Designing a minibinder against a HigA family antidote protein

The target is the addiction module antidote protein, HigA family, from Gemmatimonadaceae, shown here as a sequence that may be one domain of it: MAMHSPPHPGVFLRDEVLVANGLSVSETADLLEVARPTLSKLLNGRADLSAEMALRFEQVFGLRMATLLAMQAAYDEATIRQTRAKLRLKPFRPAAV
The binder is a 63-residue minibinder, and the design it starts from is: SLEELEALKASLEEQYREVKAKLEAELASGNPSEERIQALKQALFELRYDIALAESDEEAASQ

Computed backbone of the complex, before any changes:
Amino acid sequence: MAMHSPPHPGVFLRDEVLVANGLSVSETADLLEVARPTLSKLLNGRADLSAEMALRFEQVFGLRMATLLAMQAAYDEATIRQTRAKLRLKPFRPAAV
Amino acid sequence: SLEELEALKASLEEQYREVKAKLEAELASGNPSEERIQALKQALFELRYDIALAESDEEAASQ
């Protein structure tokens, strides 16, 4: 897959799970058994999708945790490549044998 | 290219419609399988993500 500007995974979950099912943040926080402010930060793109939160989404909504974590990894990769585009380290070269 | 991105998006949207139709048929069947329903719902979720990626790339290419 080509390098993208992927959506924040929390924002994507808001749109594809909450909005799509007509769920409020409060209702979803109750279903996931998490604090509403914790969920709100994720859904507004202000917090990363943690492995624990991904497990909760899997148990409640049937979404594969591996898929959700891959979305976060793709977001992180895109973010760091953009924000540290000027980072230039010297590649390690092993000594000739 | 923009043309290749538009073709990819169209292909993903067609796949979405096909999987959606399979889900609707499974839900309407006389013996729906929860395992198949969940697999189809997962596939639809993944297709929505791939479409979102294609749309993001399409927007960037047109800017």
The structures and the binding effects described here are all computed; they are plausible, but nothing has been measured.

What happens if the tyrosine at binder position 49, in the second helix, is cut down to a serine, Y49→S? The mutant is expected to be a much weaker binder than the parent, the best design so far, which therefore stays as it is. In the parent, Y49 lies against P7, F12 and M71 of the target. With S49 the model no longer places the binder with any confidence. Serine is small and polar, so it probably cannot fill the space a large aromatic ring leaves among these mostly greasy residues.

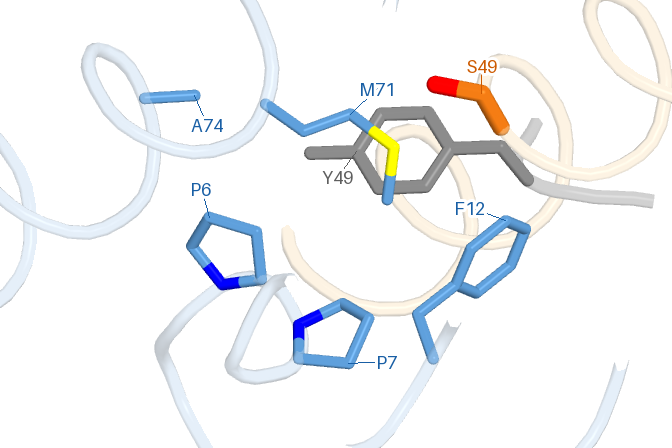
Close-up of Y49→S, with the old side chain gray, the new one orange and target residues P6, P7, F12, M71 and A74 blue. Each close-up shows one of several predicted models, with close polar atoms joined by dashes; the text goes by what most predictions agree on, which may be fewer bonds.

Further along the same helix sits a leucine, L53. Would a much larger aromatic side chain suit the spot, as in L53→W? This mutation is expected to give a stronger binder, and it becomes the new parent. The old leucine touches only P6 of the target, whereas W53 reaches M3, S5, P6, P7 and A74. The likely reason is size: tryptophan offers a broad, mostly nonpolar surface to cover this patch. Binder residue E46 also gains contact with target T67.

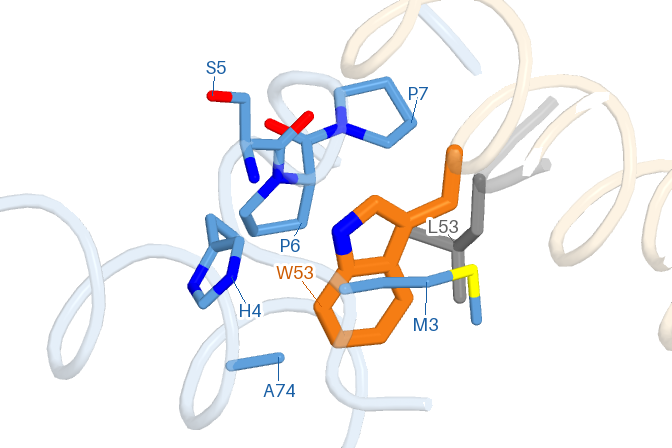
Close-up of L53→W, with target residues M3, H4, S5, P6, P7 and A74 in blue.

Q42 is a polar residue nearer the start of helix 2. Can a greasy side chain of similar bulk take its place, Q42→I? It is expected to be a weaker binder, so the parent is kept. Q42 hydrogen-bonds to the backbone of target R64 and to T67, and also rests against R64. I42 keeps only that last contact. An isoleucine side chain cannot form hydrogen bonds, which probably explains the loss, even though binder Q38 picks up a hydrogen bond to the backbone of G62.

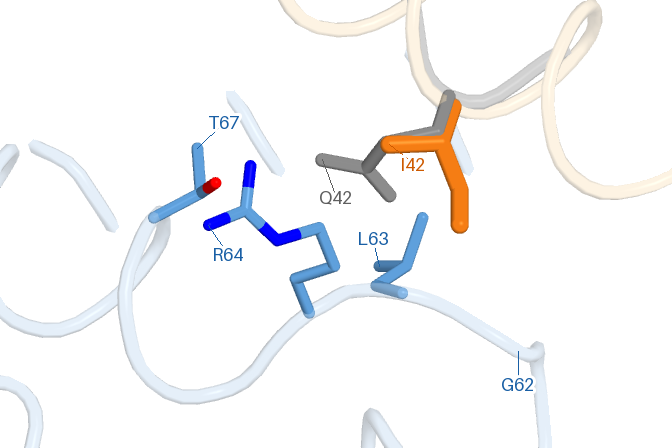
Close-up of Q42→I, with target residues G62, L63, R64 and T67 in blue.

How much does it matter which positive residue stands at position 48? The step to try is R48→K. Binding strength is expected to stay about the same, and the parent is not replaced. R48 forms a salt bridge with target E16 and lies along it; K48 gives that up and rests on F12 instead. One contact may simply make up for the other, which would mean that the salt bridge is not decisive here.

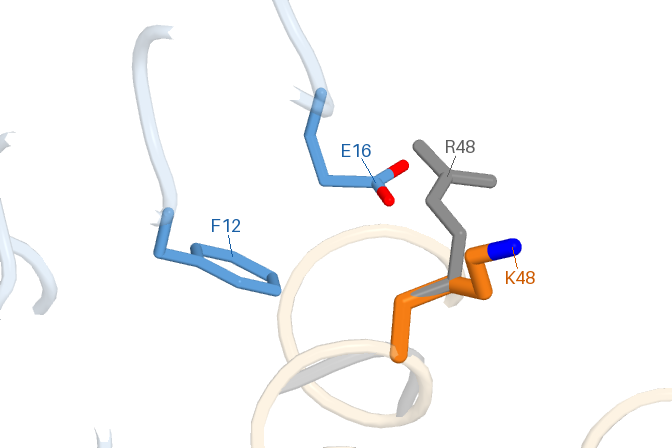
Close-up of R48→K, with target residues F12 and E16 in blue.

Position 52 holds a small alanine facing the target. Does filling it out with a leucine, A52→L, help? The result is expected to be a weaker binder, and the parent carries on. This is a puzzle at first, since both A52 and L52 touch target F12, and there are even gains nearby: binder R48 now meets F12, and Y49 hydrogen-bonds to the backbone of P7. Leucine may be too bulky for the room available, though the contacts alone do not prove it.

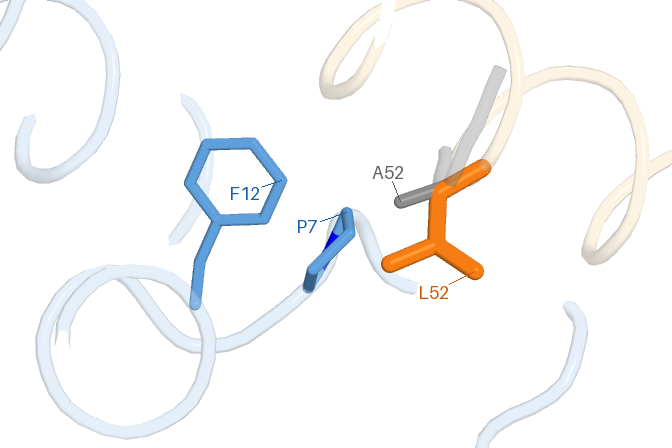
Close-up of A52→L, with target residues P7 and F12 in blue.

What if a negative charge gives way to an aromatic ring, E46→Y? Here a much weaker binder is expected, so the parent stands. E46 makes a salt bridge with target R64 and both touches and hydrogen-bonds to T67. With Y46, no reliable placement of the binder comes out of the model. Tyrosine is neutral as well as bulkier, so it cannot pair with the positive charge of R64, and that is a likely part of the trouble.

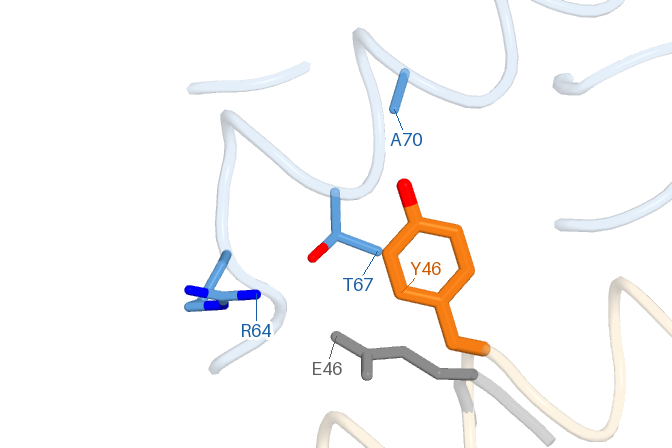
Close-up of E46→Y, with target residues R64, T67 and A70 in blue.

Toward the far end of helix 2, S56 is a short polar residue. Is a longer polar one, S56→N, any different? Yes: the mutant is expected to be a stronger binder than its parent, and it is carried forward. Yet both side chains touch target S5 and hydrogen-bond to its backbone. The one listed gain lies elsewhere, where binder L8, in helix 1, now meets M1. The contacts do not really explain the improvement.

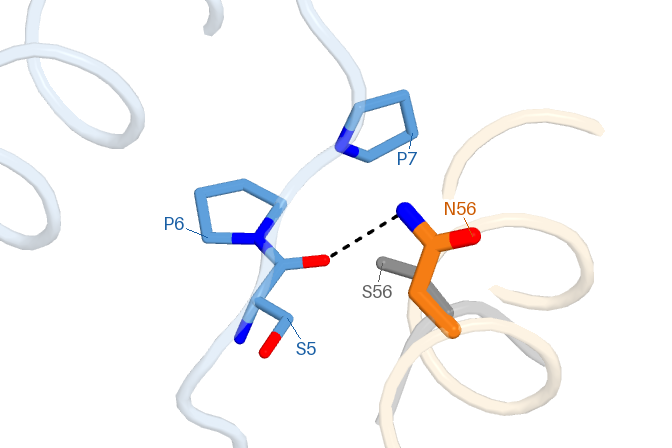
Close-up of S56→N, with target residues S5, P6 and P7 in blue.

Back at position 42, could a smaller side chain that is still polar do the job, Q42→T? A weaker binder is expected, and the parent remains. T42 still touches R64 of the target, but the hydrogen bonds to the R64 backbone and to T67 are gone. Threonine is shorter than glutamine, so it probably falls short of them. Binder F45 also loses its contacts with L13 and E16.

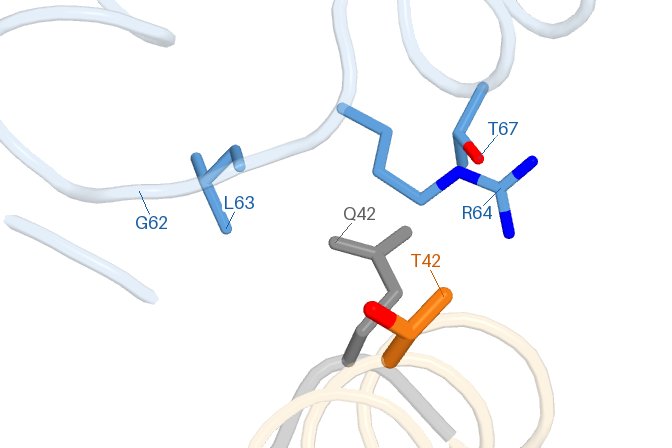
Close-up of Q42→T, with target residues G62, L63, R64 and T67 in blue.

Near the end of the binder, A60 comes only slightly close to the target. Is it worth giving it a charged, longer side chain, A60→E? This step is expected to leave binding much as it was, and the parent is retained. E60 does gain a hydrogen bond to target S5, where alanine had little more than a glancing contact. A single new polar contact at this spot apparently adds little.

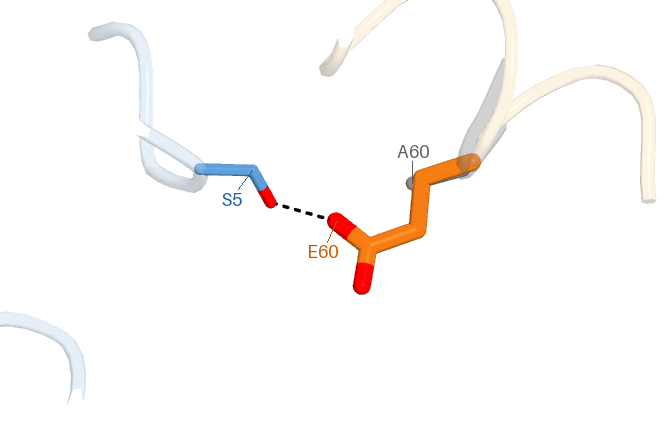
Close-up of A60→E, with target residue S5 in blue.

F45 and tyrosine differ by one hydroxyl group. Does adding it, F45→Y, matter? It does, for the mutant is expected to be a weaker binder and is not adopted. F45 sits among F12, L13, E16, L63, T67, L68 and M71 of the target, while Y45 touches only E16, V17 and L63. The added polar group probably suits this largely greasy pocket poorly. Binder E46 also loses its salt bridge with R64 and its packing against T67, and L8 no longer meets M1.

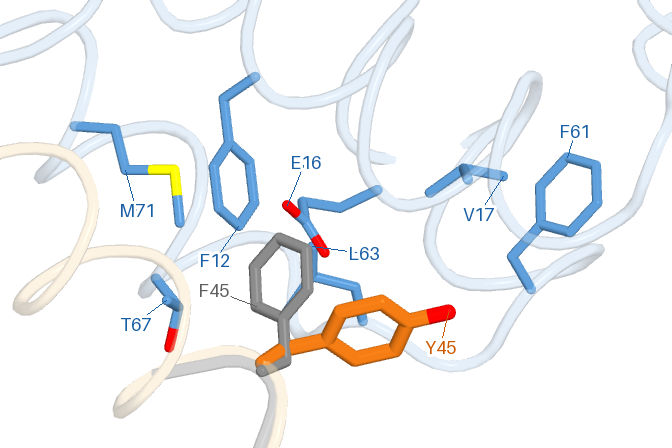
Close-up of F45→Y, with target residues F12, E16, V17, F61, L63, T67 and M71 in blue.

If leucine is one way to enlarge A52, what about the smaller valine, A52→V? This one is expected to be a stronger binder, and it becomes the parent. Alanine touches target F12 alone; V52 touches both P7 and F12. Valine lies between alanine and leucine in size, so a modest amount of nonpolar bulk seems to suit the space best.

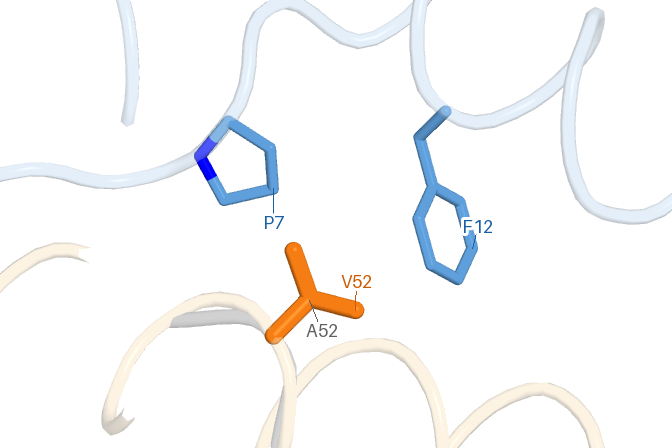
Close-up of A52→V, with target residues P7 and F12 in blue.

A54 lies in the middle of a run of contact residues, though it hardly meets the target itself. Can it become a proline, A54→P? The mutant is expected to be a much weaker binder, so the parent is unchanged. P54 has no lasting contact with the target, and losses appear elsewhere: binder L8 leaves M3, E46 leaves T67 and R48 leaves F12. Proline tends to disrupt a helix when placed within it, which would plausibly disturb its neighbors.

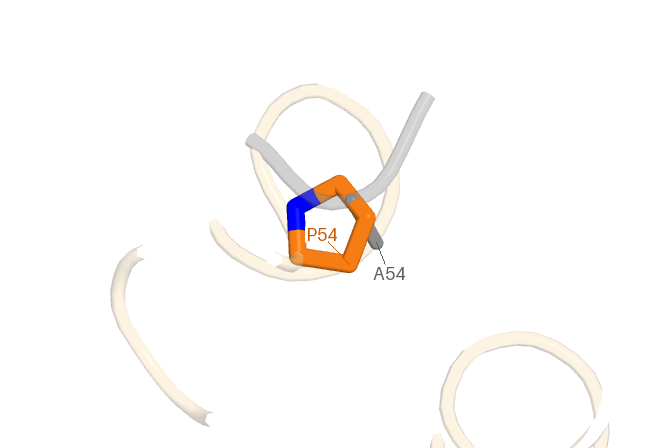
Close-up of A54→P, with the old binder laid onto the new pose and no target residue close enough to be drawn.

Position 56 now carries an asparagine. Would a side chain of similar size but with a negative charge, N56→E, serve as well? It is expected to be a weaker binder, and N56 stays in the parent. E56 still lies against target S5 but loses the hydrogen bond to its backbone. Both neutral residues seen here, serine and asparagine, make that bond, so the charge is a likely culprit.

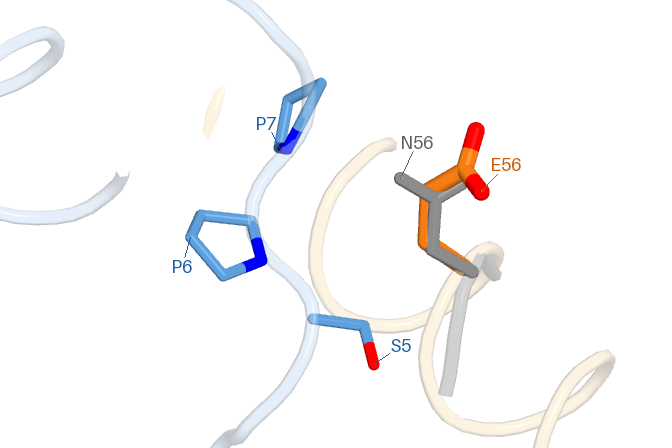
Close-up of N56→E, with target residues S5, P6 and P7 in blue.

Can position 42 go smaller still and remain polar, Q42→S? Again the expected result is a weaker binder, and the parent holds. S42 barely reaches R64 of the target, and both hydrogen bonds made by Q42 disappear. Serine is probably too short to span the gap. Binder F45 loses its contact with L13 as well.

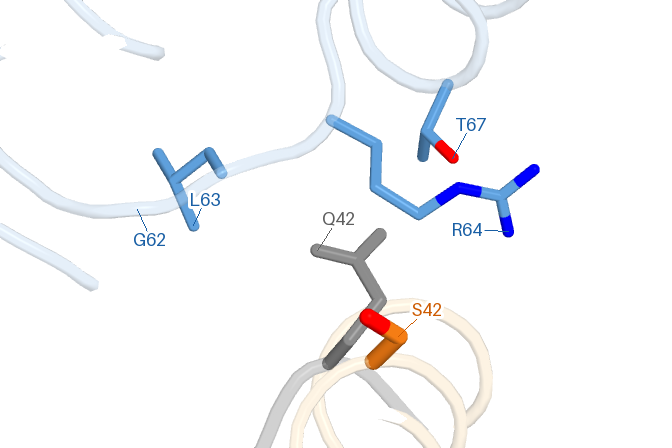
Close-up of Q42→S, with target residues G62, L63, R64 and T67 in blue.

Does an acid one carbon longer change anything at position 57, D57→E? Hardly: the two are expected to bind about equally well, and the parent keeps D57. Both side chains hydrogen-bond to the backbone of target H4 and S5 and touch M3. E57 adds packing on H4 and S5 but gives up a hydrogen bond to the S5 side chain. The shared negative charge and similar contacts fit the even result.

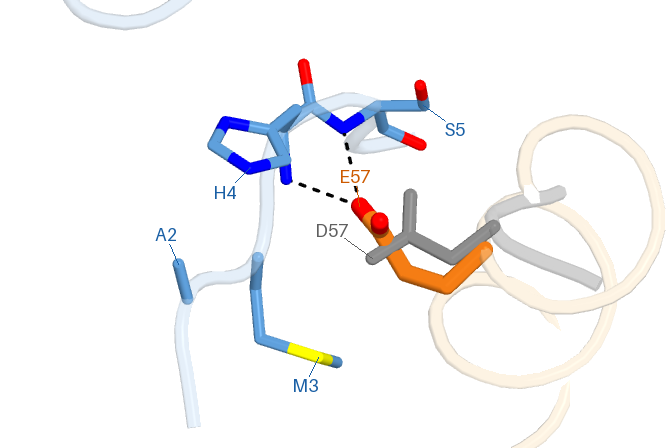
Close-up of D57→E, with target residues A2, M3, H4 and S5 in blue.

Is it the ring of Y49 that counts, or would any large greasy side chain do, as in Y49→L? The mutant is expected to be a weaker binder, and the parent keeps its tyrosine. Oddly, L49 touches the same target residues, P7, F12 and M71. The list of contacts therefore does not settle the matter, but the loss of the aromatic ring is a reasonable suspect.

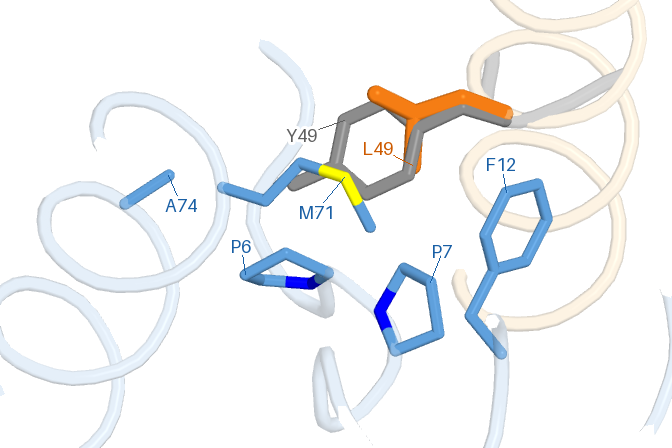
Close-up of Y49→L, with target residues P6, P7, F12, M71 and A74 in blue.

The best design of all is thus the parent carrying L53→W, S56→N and A52→V, with this sequence: SLEELEALKASLEEQYREVKAKLEAELASGNPSEERIQALKQALFELRYDIVWAENDEEAASQ
It is expected to be a much stronger binder than the starting design.

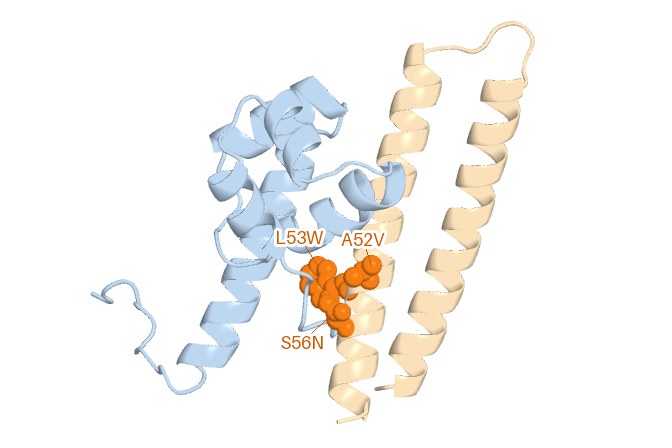
The whole complex, with the target pale blue, the binder pale orange and the side chains that differ from the start shown as orange spheres.

What, then, does this target want from a binder? The predictions favor a second helix that lays a greasy, largely aromatic face on the target. F45 should stay a phenylalanine among F12, L13, L63, L68 and M71, and Y49 should stay a tyrosine, since both serine and leucine do worse there. Position 53 favors a broad tryptophan over P6, P7 and their neighbors, and position 52 a medium-sized valine, not leucine.

Around this face, polar residues need the right reach and charge. Position 42 wants glutamine, because isoleucine, threonine and serine all lose its hydrogen bonds to T67 and the R64 backbone. Position 46 appears to want its negative charge near R64, though only tyrosine has been tried in its place. Position 56 favors a neutral polar side chain, asparagine above serine, and not glutamate. Positions 48, 57 and 60 tolerate the changes tried. A proline at position 54 is best avoided.